The starting design is a nanobody of 124 residues, modelled with all three CDR loops against helices and adjoining loops of the bacterial transcriptional repressor SdpR.

Target sequence: MDVIGALAEPARRRIAEVLLTGDASVGDLVDALRMSQPAVSKHLRVLRDAGVVTVRAHAQQRIYHLEAGPFRQLDAWLTPYRRLWSRHRDALGEHLLEEEP

Starting nanobody: EVQLVESGGGVVQPGGSLRLSCAASGFKLRFYNLYWYRQAAGIERELIASITFLGTTKYVDSVKGRFTISRDNSENTMYLQMNSLRAEDTGLYYCAAGNPFVPPGSSDGGYVYWGQGTLVTVSS

The two are predicted to dock like this:
Amino acid sequence: MDVIGALAEPARRRIAEVLLTGDASVGDLVDALRMSQPAVSKHLRVLRDAGVVTVRAHAQQRIYHLEAGPFRQLDAWLTPYRRLWSRHRDALGEHLLEEEP
Amino acid sequence: EVQLVESGGGVVQPGGSLRLSCAASGFKLRFYNLYWYRQAAGIERELIASITFLGTTKYVDSVKGRFTISRDNSENTMYLQMNSLRAEDTGLYYCAAGNPFVPPGSSDGGYVYWGQGTLVTVSS
């Protein structure tokens, strides 16, 4: 898994944000990001090779889907680091981190 | 053909409610940040509410707690629920869609589409 490297580029994070709202074609992403189709396609290849997105054919279009697994792995990777700010929470109350985003 | 069309305006008593709709055709609303503007007579058009493509909302103080912006991407429509209406809410209400990755009002294309407006009149 190489999700950290795949998401290092701002354009790839923006692609992930769009796909978070639902599946999208390359054309949808070109329109939403206002990037060239070759640039979008290159970023999608990096994301796919890292397992962050999958692609399927539908009616002569390639439809991209965001995979949850790499983000779950990234979340797990962050767990020990949460101690850096959780200790400072003791004075504020423990419930501030219980609310989901 | 690409359009944003507002509807739901009308005449209402002070304290009343209205729900405005902004329907998009020719493009997918889900990929845009969305905005409601209003324009009272003799005043410049003002931004009153916004909702990002990820669902985050913001309001100006004068409408906060009374107005609720929402989006329904499956219906390709945005809404503004207006409660506790006041005479000063009278005006022409516009919806707009903007590039999610460019600040609104940017000279390089922050706003992409505008509606034509729907009139709201609050009078006794």
């Amino acid at each position: 898994m190489d999700v950290i490297g795949a998401l290092a580029e701002p354009a790839r994070r923006r692609i992930a944000e769009v796909l978070l709202t639902g599946d999208a074609s390359v054309g949808d992403l070109v329109d939403a990001l206002r990037m060239s189709q070759p640039a979008v396609s290159k970023h999608l290849r990096v994301l796919r090779d890292a397992g962050v997105v999958t692609v399927r054919a539908h009616a002569q279009q390639r439809i991209y889907h965001l995979e949850a697994g790499p983000f779950r792995q990234l979340d797990a990777w962050l767990t020990p680091y949460r101690r850096l700010w959780s200790r400072h929470r003791d004075a504020l109350g423990e419930h501030l981190l219980e609310e989901e985003p | 053909e690409v359009q944003l069309v507002e509807s739901g305006g009308g005449v209402v008593q002070p304290g009343g409610s209205l729900r405005l709709s902004c329907a998009a055709s020719g493009f997918k609303l889900r990929f845009y940040n969305l905005y409601w503007y209003r324009q009272a007579a003799g005043i410049e058009r003002e931004l009153i509410a916004s909702i990002t493509f990820l669902g985050t909302t913001k309001y100006v103080d004068s409408v906060k707690g009374r107005f609720t912006i929402s989006r329904d991407n499956s219906e390709n429509t945005m809404y503004l629920q207006m409660n506790s209406l006041r005479a000063e809410d009278t005006g022409l209400y516009y919806c707009a869609a903007g590039n999610p990755f460019v600040p609104p009002g940017s000279s390089d294309g922050g706003y992409v589409y505008w509606g034509q407006g729907t009139l709201v009149t609050v009078s006794s």

Numbering runs sequentially along each chain. In CDR1, Lys28 forms a salt bridge with target Asp28, Arg30 hydrogen-bonds to target Thr21 and the backbone of Gly22 and Asp23, and Phe31 rests on target Val18, Ala24, Asp28 and Ala32. In CDR2, Phe53 covers target Glu17, Val18 and Thr21, and Leu54 meets the same glutamate. In CDR3, Phe101 lies against target Arg14, Val18 and Leu33. Every verdict on binding, like every structure, comes from prediction rather than measurement.

## Design 1: Pro100Met/Val112Asp

In CDR3, Pro100 only grazes target Ala32, and Val112 only grazes target Arg34. With both replaced, predicted affinity is higher, and this becomes the baseline. Met100 settles on target Val18, which binder Phe53 releases, and Asp112 forms a salt bridge with target Arg34. Either the hydrophobic contact or the charge pair could account for the gain.

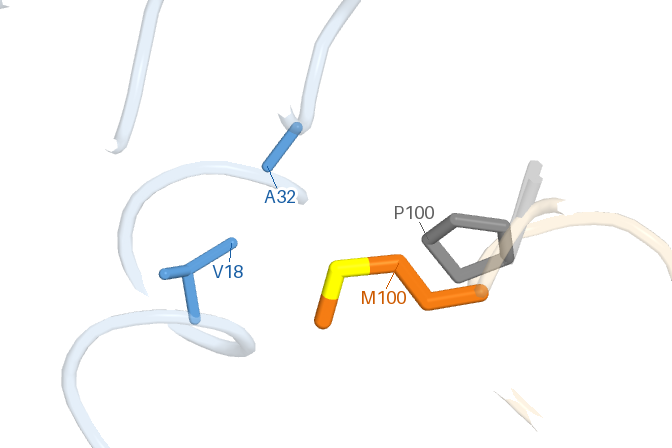
Pro100Met beside target Val18 and Ala32, with the old side chain gray, the new one orange and target residues blue. Each close-up shows one of several predicted models, with close polar atoms joined by dashes; only those that persist from model to model count as bonds in the text.

## Design 2: Asp108Gly

Asp108 in CDR3 has no lasting contact with the target. Its replacement leaves predicted affinity about the same, and the baseline stands. Glycine makes no contact either, suggesting that this side chain contributes little.

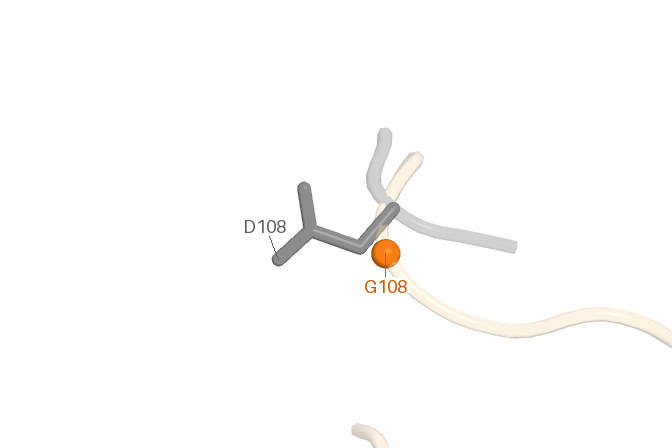
Asp108Gly, with no target residue near enough to draw.

## Design 3: Lys28Pro/Tyr32Leu/Gly110Asp/Asp112Lys

Binder Lys28 and Asp112 pair with target Asp28 and Arg34; binder Tyr32 brushes that arginine, and Gly110 has no steady partner. The design underperforms badly in silico and cannot be placed reliably. Removing both salt bridges is a plausible cause, though the four replacements are not separated.

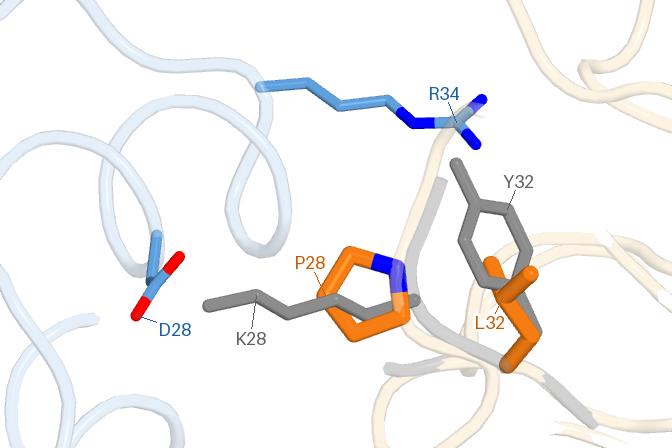
Lys28Pro/Tyr32Leu overlaid on the earlier pose, with target Asp28 and Arg34.

## Design 4: Asp112Gly

This replacement removes only the CDR3 carboxylate that pairs with target Arg34. The result is a poorer predicted binder. Gly112 has no steady contact, and new packing of binder Phe101 on target Ala32 does not compensate, so the salt bridge appears useful in itself.

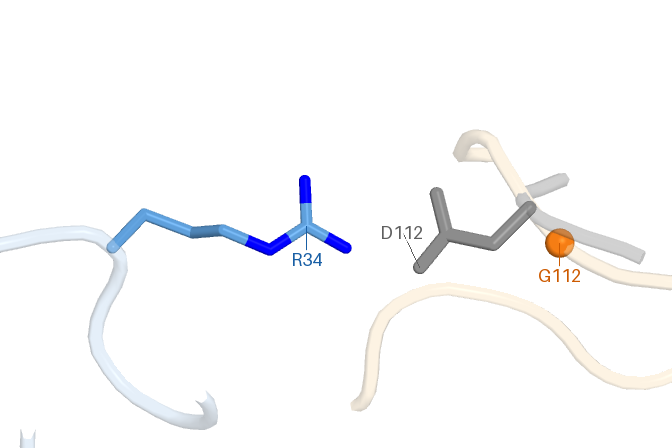
Asp112Gly beside target Arg34.

## Design 5: Met100Tyr

Binder Met100 lies on target Val18. With tyrosine there, predicted affinity is far lower, and no dependable pose emerges. A rigid, bulky ring probably fits poorly where a flexible methionine can adapt.

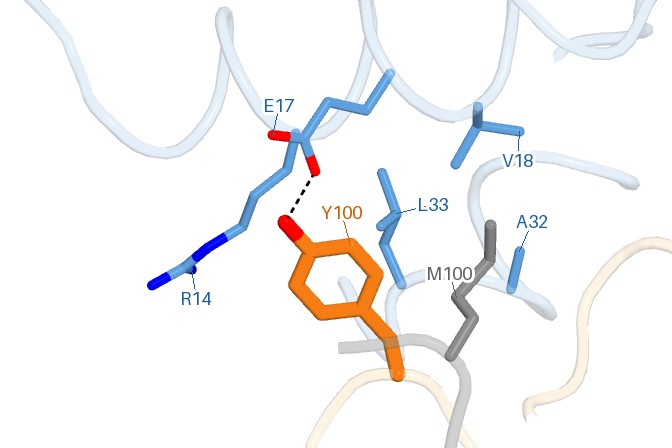
Met100Tyr among target Arg14, Glu17, Val18, Ala32 and Leu33.

## Design 6: Val102Pro

Val102 in CDR3 does not steadily touch the target. The proline design is superior by the score and becomes the baseline. Pro102 has no partner either, but contacts shift elsewhere. Binder Phe53 regains target Val18 and leaves Thr21, and binder Leu54 firms up against target Glu17. The binder's Lys28 loses its salt bridge, and Phe101 leaves target Leu33. These exchanges do not clearly explain the gain; proline may stiffen the loop in a useful shape.

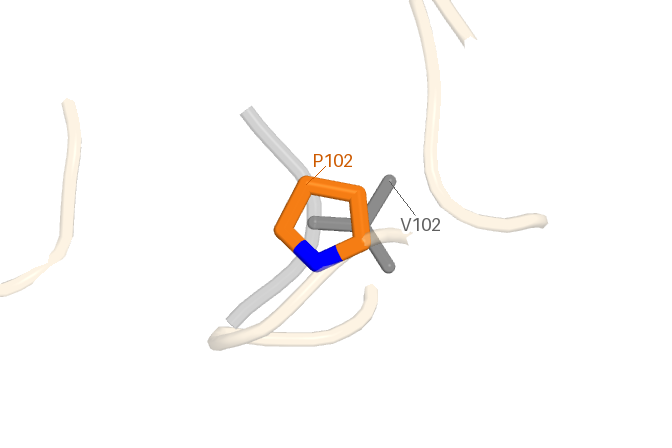
Val102Pro, with no target residue within drawing range.

## Design 7: Arg30Leu/Tyr32Asn

In CDR1, Arg30 hydrogen-bonds along target Thr21 to Asp23, while Tyr32 skims target Arg34. This design is expected to be a much weaker binder, and its placement is uncertain. The likely problem is that leucine's side chain cannot donate those hydrogen bonds, although Asn32 may contribute.

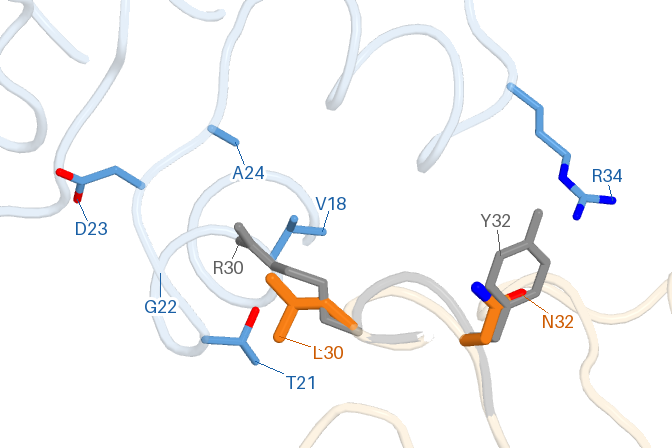
Arg30Leu/Tyr32Asn overlaid on the earlier pose, near target Thr21, Gly22, Asp23 and Arg34.

## Design 8: Lys28Ser/Leu54Phe/Asn99Ser/Phe101Ile

In the baseline, Lys28 lightly touches target Asp28, Leu54 meets target Glu17, Asn99 leans on target Arg34, and Phe101 covers target Arg14 and Val18. The combination is far inferior by the score and yields no trustworthy pose. Reshaping three packing side chains at once may spoil the fit.

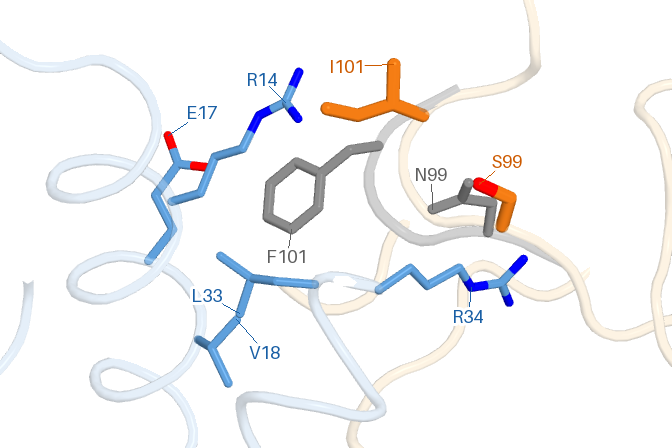
Phe101Ile/Asn99Ser overlaid on the earlier pose, near target Arg14, Val18 and Arg34.

## Design 9: Phe53Leu/Phe101Gln

These two binder rings share target Val18, with Phe53 also on target Glu17 and Phe101 on target Arg14. Predicted affinity is much lower without them, and the pose is unresolved. A smaller leucine and a polar glutamine presumably cover this helix less well.

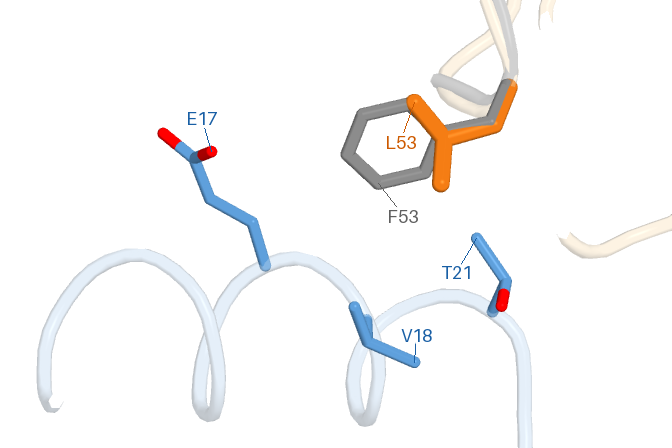
Phe53Leu overlaid on the earlier pose, with target Glu17, Val18 and Thr21.

## Design 10: Arg30Lys

This replacement keeps the positive charge of binder Arg30, which bonds to target Thr21 and the following backbone. The design strongly underperforms in silico, with no reliable placement. Charge alone seems insufficient: arginine's flat guanidinium group can span several acceptors in a way that lysine's single amine probably cannot.

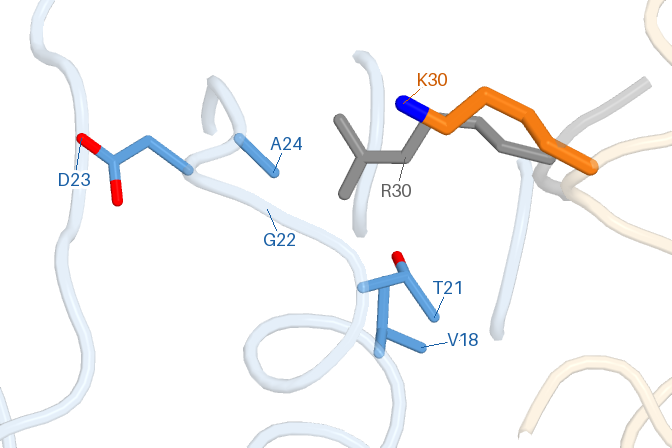
Arg30Lys near target Thr21, Gly22 and Asp23.

## Design 11: Phe31Pro

Phe31 in CDR1 rests on target Val18 and Asp28. Proline gives a far poorer predicted binder that finds no settled pose. Loss of the aromatic surface, distortion of the backbone beside binder Arg30, or both could be responsible.

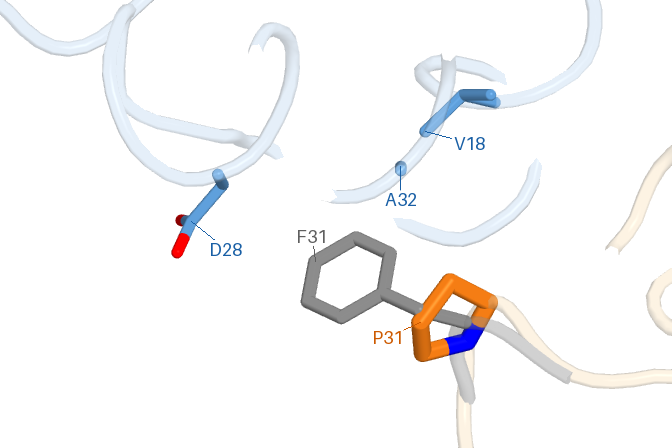
Phe31Pro overlaid on the earlier pose, with target Val18, Asp28 and Ala32.

## Design 12: Phe31Ile/Leu54Asp/Pro104Ser/Asp108Gly

Binder Phe31 covers target Val18 and Asp28, and Leu54 meets target Glu17; Pro104 and Asp108 lack steady partners. Predicted affinity is far lower, and the new contacts cannot be assigned. The lost ring and an acid introduced near target Glu17 are the likeliest causes.

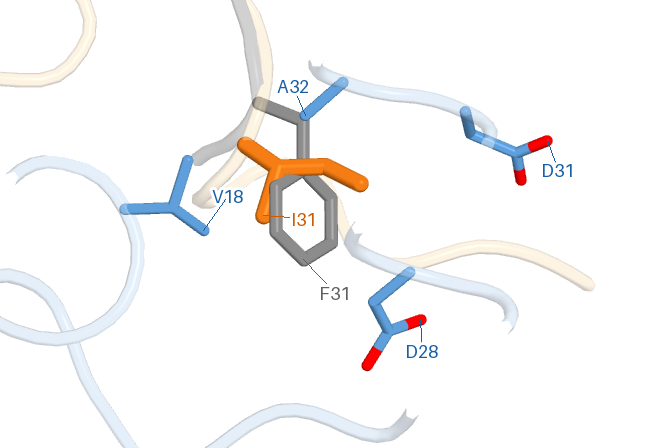
Phe31Ile with target Val18, Asp28, Asp31 and Ala32.

## Design 13: Arg30Asp/Phe31Arg/Leu54Phe/Asp112Arg

All four binder residues engage the target: Arg30 at Thr21 to Asp23, Phe31 at Val18 and Asp28, Leu54 at Glu17, and Asp112 at Arg34. A much weaker binder is expected, and no credible pose is found. The charge reversals probably remove hydrogen bonds and repel target Arg34, while Arg31 brings charge to a nonpolar contact.

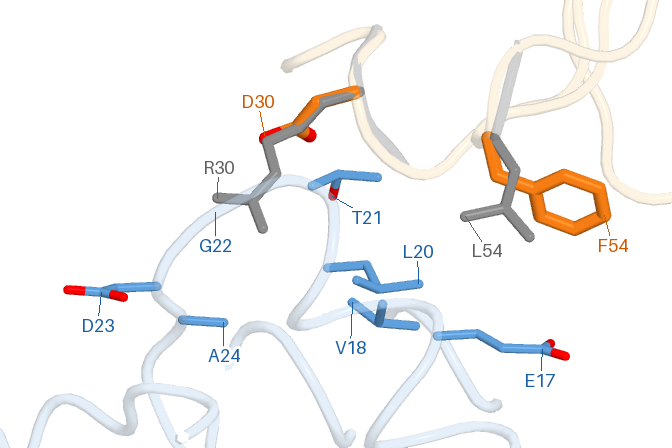
Leu54Phe/Arg30Asp overlaid on the earlier pose, near target Glu17, Thr21, Gly22 and Asp23.

## Design 14: Leu54Val

Leu54 in CDR2 lies against target Glu17. Shortening it to valine is inferior by the score. Val54 only skims target Glu17 and Thr21, although binder Arg30 adds a hydrogen bond to the backbone of target Val18. Leucine's extra reach seems to matter.

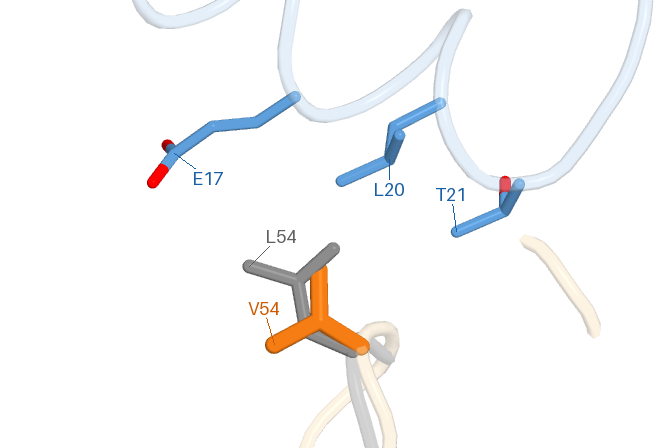
Leu54Val with target Glu17, Leu20 and Thr21.

## Design 15: Phe31Asp/Phe101Met

Both binder rings touch target Val18, with Phe31 also on target Asp28 and Phe101 on target Arg14. In silico the design underperforms by a wide margin, leaving its pose undetermined. Besides the loss of aromatic packing, the new aspartate may be repelled by target Asp28.

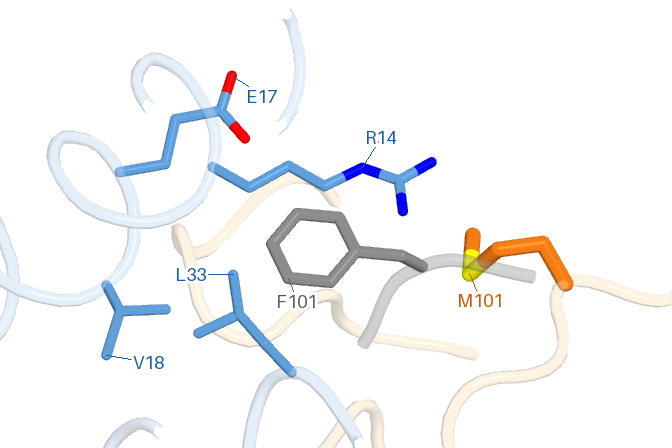
Phe101Met overlaid on the earlier pose, with target Arg14, Glu17, Val18 and Leu33.

## Design 16: Met100Pro/Asp112Lys

In the baseline, Met100 covers target Val18 and Ala32, and Asp112 pairs with target Arg34. Replacing both makes predicted affinity much lower. Pro100 merely grazes target Ala32, and Lys112 finds no partner. Both contacts gained in Design 1 are gone, which probably explains the drop.

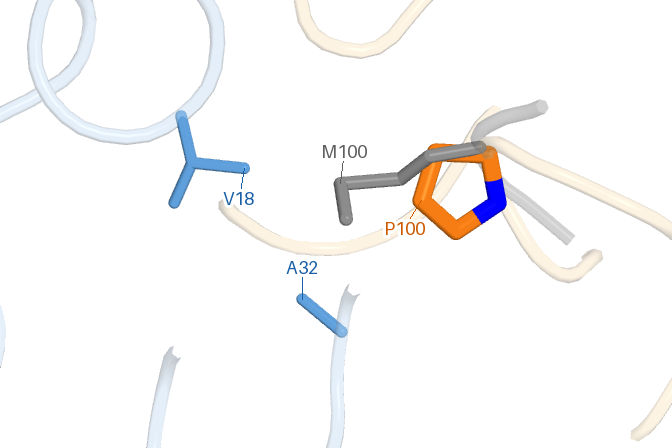
Met100Pro beside target Val18 and Ala32.

## Design 17: Arg30Asn/Phe53Tyr/Leu54Tyr/Asn99Trp

Binder Arg30 holds target Thr21 to Asp23, Phe53 and Leu54 sit around target Glu17, and Asn99 meets target Arg34. This is a far poorer predicted binder. It adopts a different pose, with Trp99 against target Arg14, Val18 and Leu33 and hydrogen-bonded to Glu17, while the other three new residues lack steady contacts. The tryptophan apparently cannot make up for their loss.

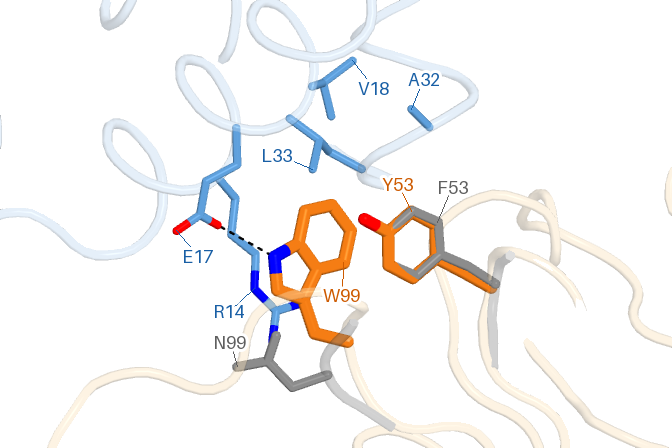
Asn99Trp/Phe53Tyr with the old binder overlaid on the new pose, near target Arg14, Glu17, Val18 and Leu33.

## Design 18: Phe101Tyr/Pro103Asp/Pro104Ser/Gly110Asp

Of these CDR3 residues, only Phe101 steadily touches the target, at Arg14 and Val18. The design outperforms the baseline in silico and is kept. Tyr101 lies against target Arg14 and Leu33 and hydrogen-bonds to Glu17; the other three still lack partners. Keeping the ring while adding a hydroxyl is a plausible source of the gain, but no design isolates it.

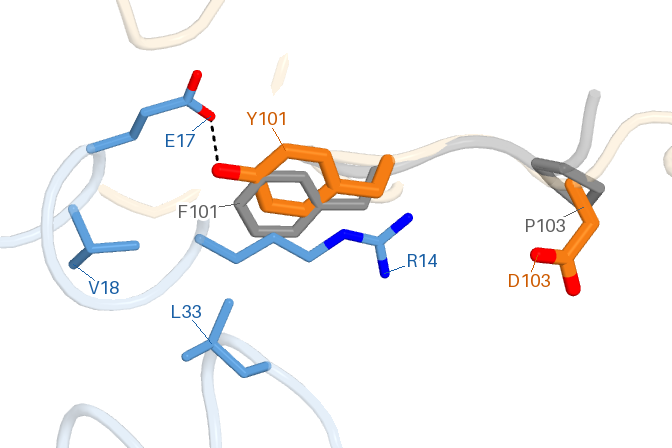
Phe101Tyr/Pro103Asp with target Arg14, Glu17, Val18 and Leu33.

## What the predictions favor

Design 18 is the best overall, with predicted affinity far higher than at the start. It carries Pro100Met/Phe101Tyr/Val102Pro/Pro103Asp/Pro104Ser/Gly110Asp/Val112Asp.

Final nanobody: EVQLVESGGGVVQPGGSLRLSCAASGFKLRFYNLYWYRQAAGIERELIASITFLGTTKYVDSVKGRFTISRDNSENTMYLQMNSLRAEDTGLYYCAAGNMYPDSGSSDGDYDYWGQGTLVTVSS

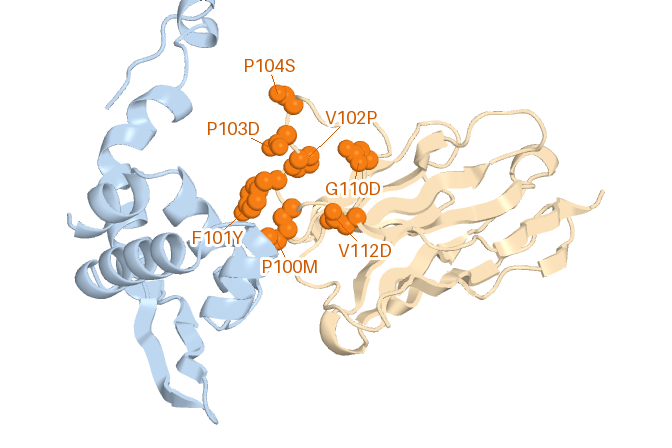
The final complex, with the target pale blue, the binder pale orange and side chains that differ from the start as orange spheres.

The predictions favor a binder that covers the patch around target Val18 with aromatic rings at positions 31 and 53, a flexible methionine at 100 and the reach of leucine at 54. Position 101 suits a ring too, and in the best design its tyrosine also bonds to target Glu17. At the rim, they favor arginine at binder position 30 for target Thr21 to Asp23, and aspartate at 112 for target Arg34. Proline at 102 helps without steady contact. The salt bridge from binder Lys28, present again in the final model, seems less important, since Design 6 improves while losing it.

The single replacements to avoid are lysine at 30, proline at 31, valine at 54, tyrosine at 100 and glycine at 112. Combined replacements argue, less directly, against a positive charge at 112, acids facing target Glu17 or Asp28, and stripping the aromatic rings from the center of the interface.